A nanobody against a Chryseobacterium peptidase C39 family protein

The target was a peptidase C39 family protein from Chryseobacterium, possibly a single domain of it, and the binder was a 117-residue nanobody. All structures and binding outcomes here were computed, not measured.

Target sequence: MLPTDYNKKRAYEIFKIFFQYHEPKKTIVEIDCENLDFITLHSILSSTFEIENEVGKINFDDLINCPLPAITFLHINGGRFVVIKEITGEYVTWNSPQYGEQKNSMNLFKKIYSGLILVPLVL

Starting nanobody: QVQLVESGGGLVQAGGSLRLSCAASGITFTKYLMAWYRQDPGKQRALVARIGLYGDTKYDDSVKGRFTISRDNAKNTVHLQMNSLKPEDTAVYYCNARNFVTREQYWGQGTQVTVSS

Computed backbone of the complex, before any changes:
Amino acid sequence: MLPTDYNKKRAYEIFKIFFQYHEPKKTIVEIDCENLDFITLHSILSSTFEIENEVGKINFDDLINCPLPAITFLHINGGRFVVIKEITGEYVTWNSPQYGEQKNSMNLFKKIYSGLILVPLVL
Amino acid sequence: QVQLVESGGGLVQAGGSLRLSCAASGITFTKYLMAWYRQDPGKQRALVARIGLYGDTKYDDSVKGRFTISRDNAKNTVHLQMNSLKPEDTAVYYCNARNFVTREQYWGQGTQVTVSS
């Protein structure tokens, strides 16, 4: 599998999960993705899916108030993009192509959270 | 206390240029999306241009290629360079700052731009 084919498949799977939470009946269209990074995910979500969004750096204490679903990068198994579904006072629920839906305590999630996040904008 | 202070508006002939400036204080500027909106009499404010935290921009179709939004994070300023101005660009222009996490937003006082034929 070419690196660009891997990136296309991974990006498609991330957006499939994102829209499962954001707009469950949406049909996901073909995605062209050369690089799997925040800027590329931002561009695809904006231009292809017409979802206003922004990428930023947020410390964990500020994350609890961000719009959801959100895409973040976790320091697990060499680094993984995941979709955050829910944040409560007790746990964070996230989902990824590789691990499926996972629930972590707040303390565990804080340890693996990168500080980088993509959020949908409410304008 | 947050302040957005606009400057650079005024009267200009069609085909001319203006540069609007907005100085922000009381916020952590790098956490805010910055934008310029316009308001016509009797209408809601409409987006003219927006610039994100990393310099990504969005423009209303009517101003693409003529207007340029920029931000200077060191000076806490955002600018709108308005070239090839037309009479239909006449409006009150407002600076807007929006926190990308909390969505709290702030507005400037507005600055009048008037483009004569």

Numbering runs sequentially along each chain, without an antibody scheme. The starting design lay against a target strand spanning N53 to K57 and against the target's C-terminal stretch. In CDR1, binder K31 formed a salt bridge with target D62, and L33 rested on target E54 and L121. In CDR2, binder R50 and K58 paired with target E52, L53 and Y54 leaned on the strand, and D56 hydrogen-bonded to target H42. In CDR3, binder F100 and V101 sat around target I58, while R98 and R103 reached the target's tail.

Each variant carried replacements in the binder and was compared with the current lead, initially the starting design.

With R98L+F100S, the modelled interaction became much weaker. R98 had hydrogen-bonded to the backbone of target V122 and touched L123, while the F100 ring had covered target E54, G56, I58 and V119. The variant could not be placed reliably. Trading a broad ring for a small polar serine was a plausible cause, though the two replacements were not separated.

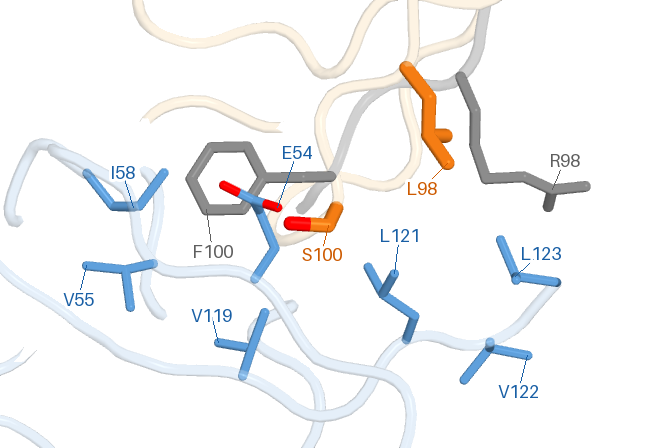
R98L+F100S near target E54, I58, V119, V122 and L123, with old side chains gray, new ones orange and target residues blue. These views use one predicted model apiece and draw its polar contacts as dashes; the text goes by what most predictions agree on, which may be fewer bonds.

L53N underperformed in silico. The CDR2 leucine had leaned on target E54, and the asparagine variant had no dependable pose. Losing nonpolar contact may have mattered with these particular neighbors, but that remained an inference.

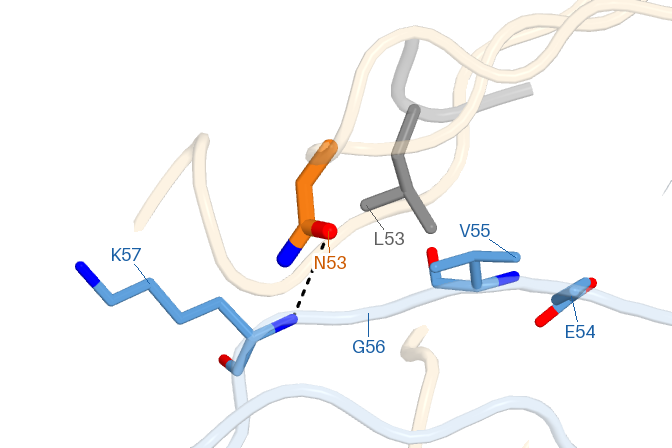
L53N beside target E54, V55, G56 and K57.

L33I+R50S was predicted to be harmful. Isoleucine changed the branching of the side chain lying on target E54 and L121, and serine removed a positive partner of target E52. The binding mode became uncertain, and either replacement could have been responsible.

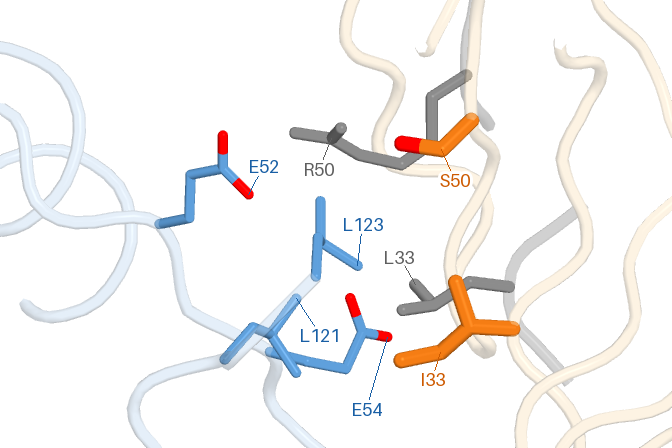
L33I+R50S with target E52, E54 and L121.

K58F weakened the modelled interaction. Phenylalanine could not reproduce the lysine's salt bridge to target E52, and no trustworthy complex emerged. A bulky nonpolar ring may have been a poor neighbor for that carboxylate, quite apart from the missing charge.

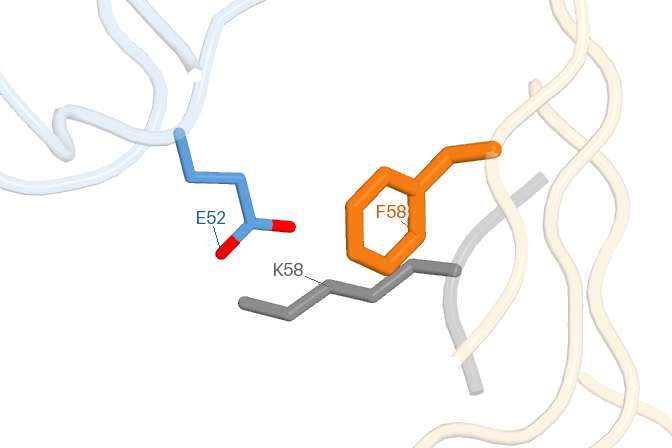
K58F next to target E52.

G52K also underperformed in silico, leaving the pose unresolved. The CDR2 glycine had only grazed target E54. Although lysine offered a complementary charge, there may have been too little room for it, or the loop may have relied on glycine's backbone freedom.

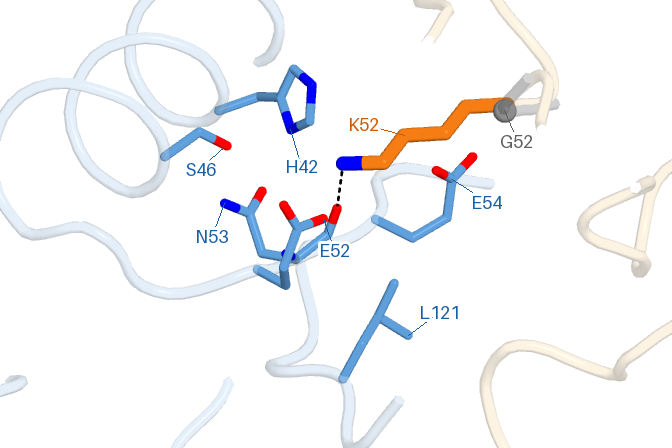
G52K among target H42, E52, N53, E54 and L121.

R98M was predicted to be harmless, with no clear gain, and was not kept. Methionine lost the hydrogen bond to the backbone of target V122 but still lay against L123, which binder R50 now touched too. The arginine's charge and hydrogen bond therefore looked dispensable.

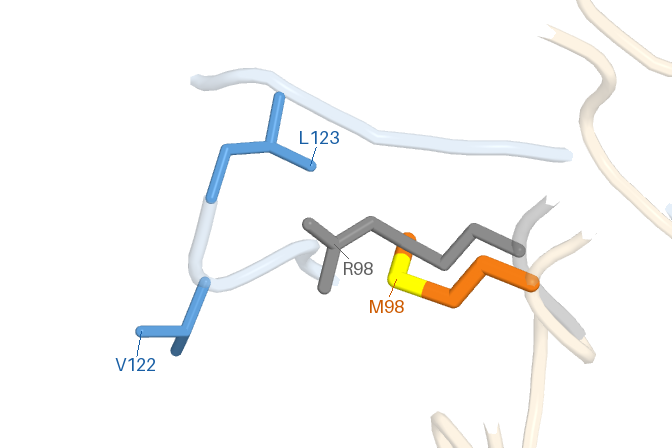
R98M beside target V122 and L123.

V101K made the modelled interaction far weaker. The CDR3 valine had nestled against target I58 and N65, whereas the lysine variant found no convincing position. A long, charged side chain probably fitted badly where a compact nonpolar one had sat.

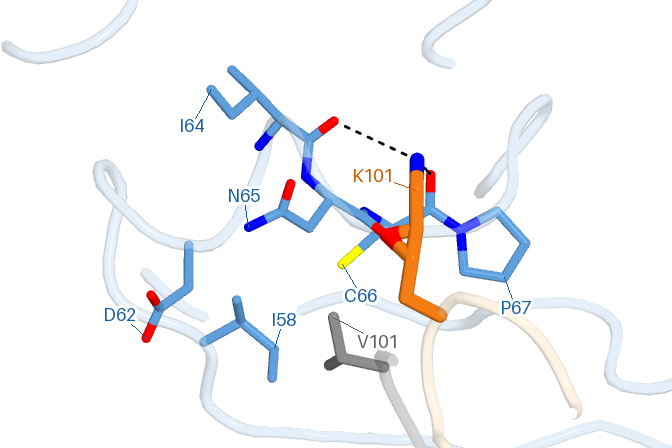
V101K near target I58, D62, N65, C66 and P67.

The prediction for L33R was harmful. Leucine had spanned target E54 and L121, and with arginine the pose became unreliable. Any attraction to the glutamate apparently failed to make up for placing a larger, charged group against L121.

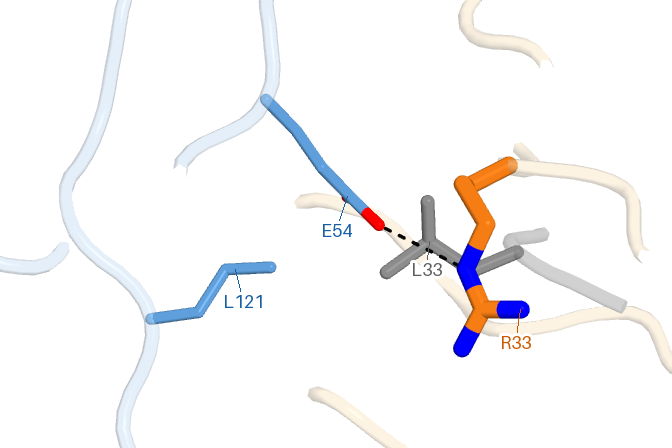
L33R with target E54 and L121.

D56Q gave a weaker modelled interaction and an uncertain placement. The aspartate had hydrogen-bonded to target H42 while lying near the like-charged target E54. Glutamine removed that potential repulsion, but its longer, neutral side chain may have suited the histidine less well.

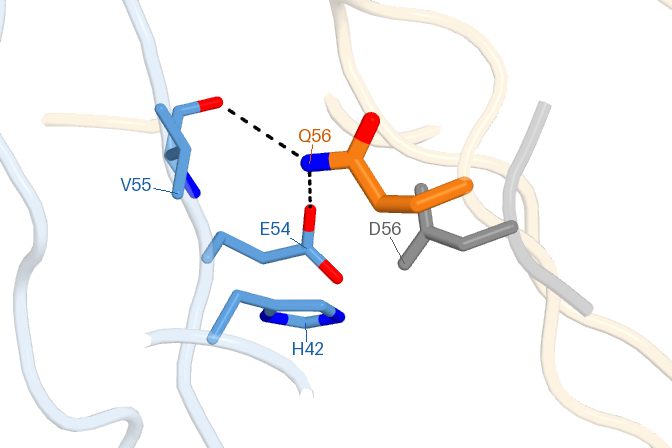
D56Q near target H42, E54 and V55.

D56Q+F100A underperformed badly in silico, again without a credible pose. Because D56Q alone had cost less, the additional damage pointed to position 100. Alanine presumably left bare much of the surface that phenylalanine had covered between target E54, I58 and V119.

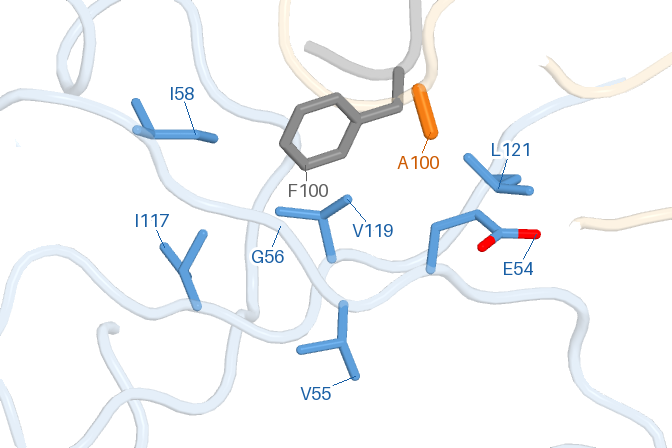
F100A against target E54, G56, I58 and V119.

L33N+R103Y was predicted to be very harmful. It put a polar amide where leucine had met target E54 and L121, and a rigid ring where arginine had lain along target V122. The resulting complex was too uncertain to interpret, and the loss could not be assigned to either replacement.

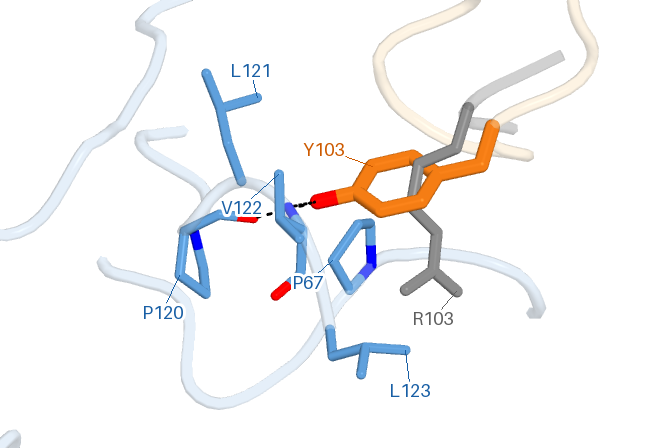
R103Y near target P67, L121, V122 and L123.

With K31N, the modelled interaction got stronger. The salt bridge to target D62 disappeared, and the asparagine only brushed target K57 and I58. Elsewhere, binder Y54 gained a hydrogen bond to the backbone of target V55, F100 reached V55 as well, and R50 met target L123. The shorter, neutral side chain may have let the nanobody settle better along the strand. This variant became the current lead.

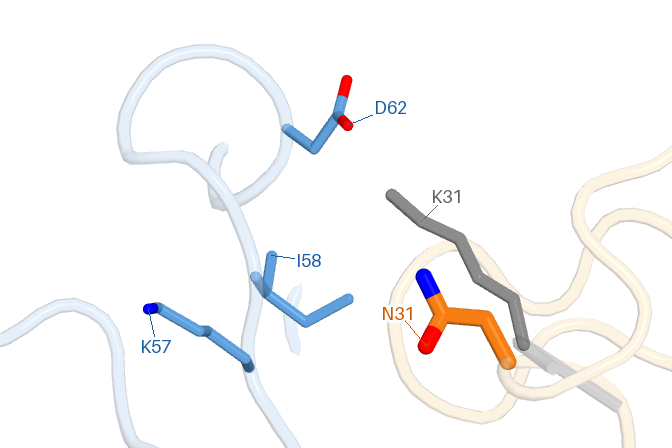
K31N beside target K57, I58 and D62.

L53N+Y54H outperformed that lead in silico. Position 53 kept a backbone hydrogen bond to target E54 but gave up the leucine's packing. Tyrosine had touched target I39 and V55 and bonded to the V55 backbone, whereas histidine lay against target H42 and V55 and hydrogen-bonded to E54.

Binder N31 gained contact with target I58, V101 with target V119, and R98 bonded to the target V122 backbone. Meanwhile F100 drew away from target I58 and I117, and K58 lost its salt bridge. L53N had been unfavorable alone, so context evidently mattered, but Y54H was not tested separately and K31N was now present too. Both replacements were carried forward.

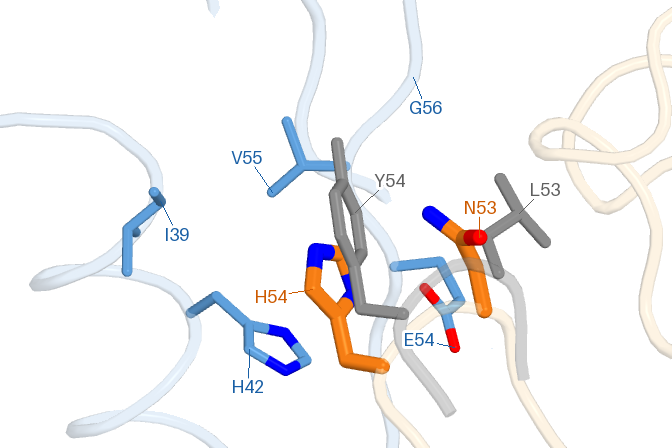
L53N+Y54H with target I39, H42, E54 and V55.

N99H was predicted to be helpful and joined the current lead. The CDR3 asparagine had made no consistent target contact, and histidine merely skimmed target I58. However, binder F100 returned to I58 and H54 reached target I39, while R98 lost its bond to target V122. The benefit was probably indirect, perhaps through the shape of the loop.

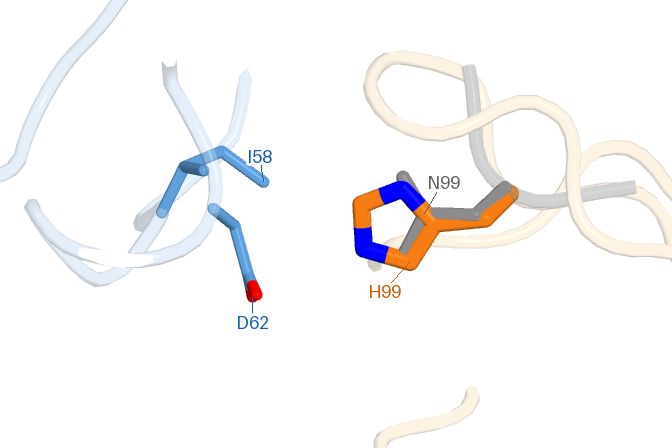
N99H near target I58 and D62.

For V101L, the modelled interaction was much weaker. Valine had fitted against target I58, C66 and V119, and leucine no longer reached V119. Binder N31 also left target I58, T102 left target D62, and R103 lost a hydrogen bond to the target N65 backbone. The K58 salt bridge returned without rescuing the variant. The longer side chain seemed to displace its neighbors.

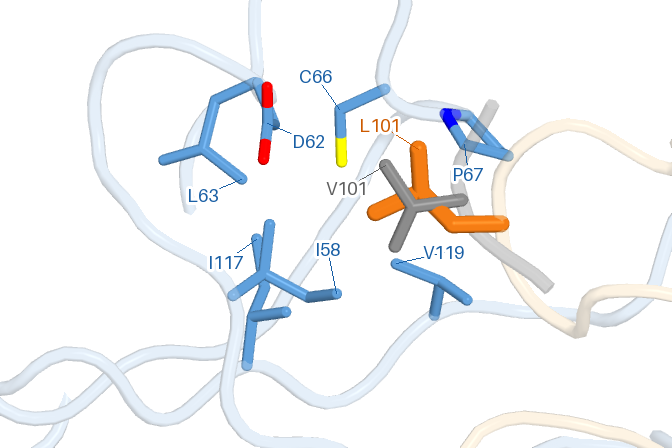
V101L among target I58, D62, C66 and V119.

G52I underperformed the current lead in silico. Isoleucine pressed against target E54, which glycine had hardly reached, and binder R98 gained contacts with target V122 and L123. But the bond from binder D56 to target H42 was lost, suggesting that the added bulk disturbed CDR2.

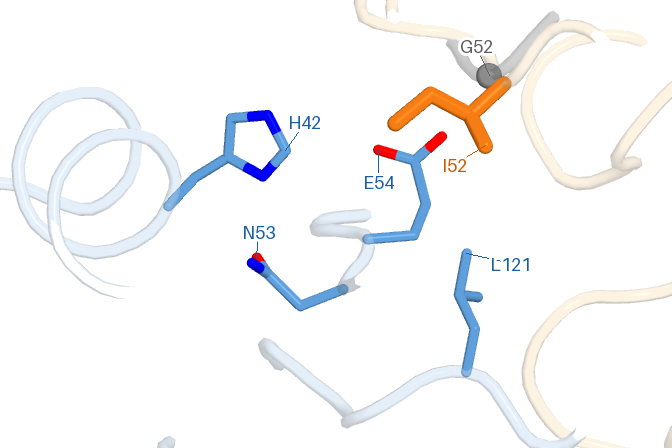
G52I with target H42, N53, E54 and L121.

V101I was predicted to be harmful. Isoleucine kept valine's contacts with target I58, C66 and V119 and added P67. Yet binder H54 separated from target I39 and H42, and T102 from target D62. Even one extra methylene may have shifted the nanobody at the expense of other contacts.

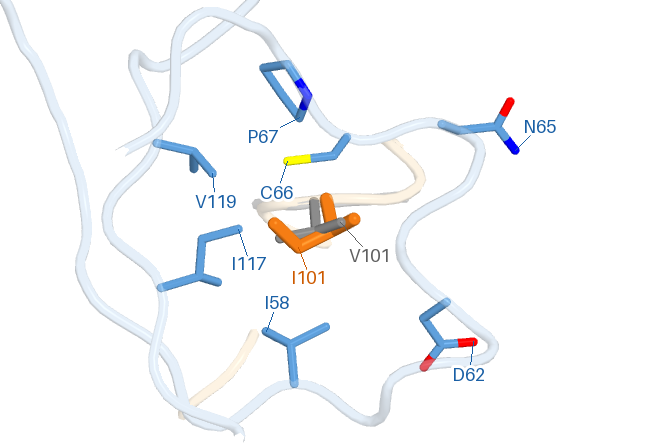
V101I among target I58, C66, P67 and V119.

H54L left the modelled interaction about the same and was not adopted. Leucine preserved the packing against target I39, H42 and V55 without histidine's hydrogen bonds to E54, and binder R98 picked up target L123. Covering this patch appeared to count for more than those bonds.

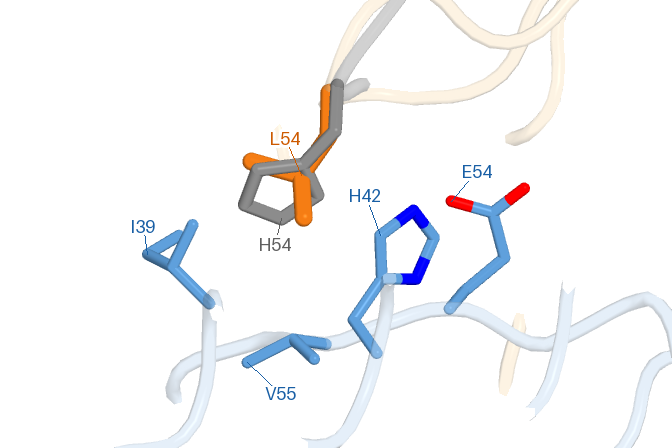
H54L against target I39, H42, E54 and V55.

G52M underperformed by a wide margin in silico. Where glycine had grazed target E54, methionine extended to target L121, but binder D56 lost target H42 and H54 lost target I39. As with isoleucine, a new local contact seemed to come at the cost of CDR2's fit.

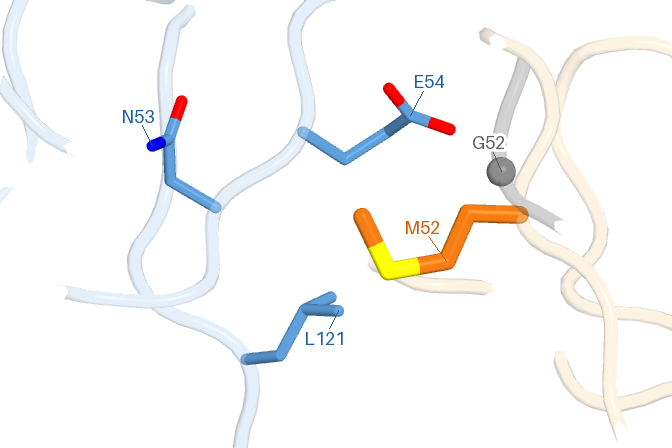
G52M near target N53, E54 and L121.

The best design overall was K31N+L53N+Y54H+N99H. It far outperformed the starting design in silico and had a confidently predicted interface, in which binder N31 hydrogen-bonded to the backbone of target K57.

Final nanobody: QVQLVESGGGLVQAGGSLRLSCAASGITFTNYLMAWYRQDPGKQRALVARIGNHGDTKYDDSVKGRFTISRDNAKNTVHLQMNSLKPEDTAVYYCNARHFVTREQYWGQGTQVTVSS

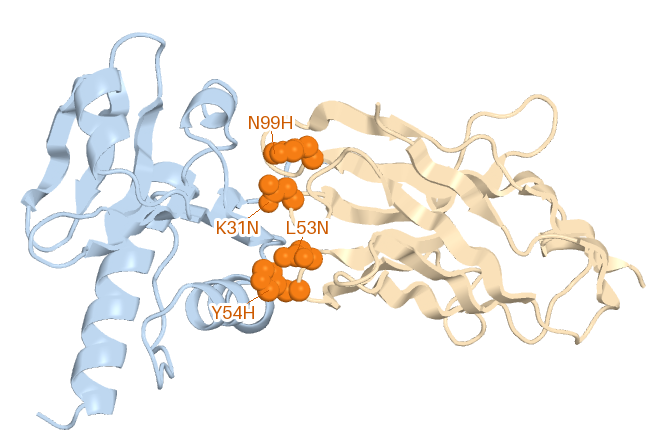
The final complex, with the target pale blue, the binder pale orange and side chains differing from the start as orange spheres.

Against this target, the predictions favored a close nonpolar fit around target I58 and V119. Binder F100 supplied a broad ring there, and both variants that shrank it fared badly, though each had a second replacement. Position 101 favored valine, with even leucine and isoleucine apparently too large. Leucine at 33 suited target L121, and either histidine or leucine at 54 covered target I39, H42 and V55.

Among polar contacts, the predictions favored keeping D56 for target H42 and neutral asparagine at 31 beside the strand. R50 remained paired with target E52, although it was never tested alone. Lysine beat phenylalanine at 58 even though its salt bridge was not essential. Histidine was preferred to asparagine at 99, asparagine at 53 succeeded only in combination, and position 98 tolerated methionine. The things to avoid were bulk in place of G52, positive charge at 33 or 101, and extra local contacts that pulled CDR2 away from target I39 and H42.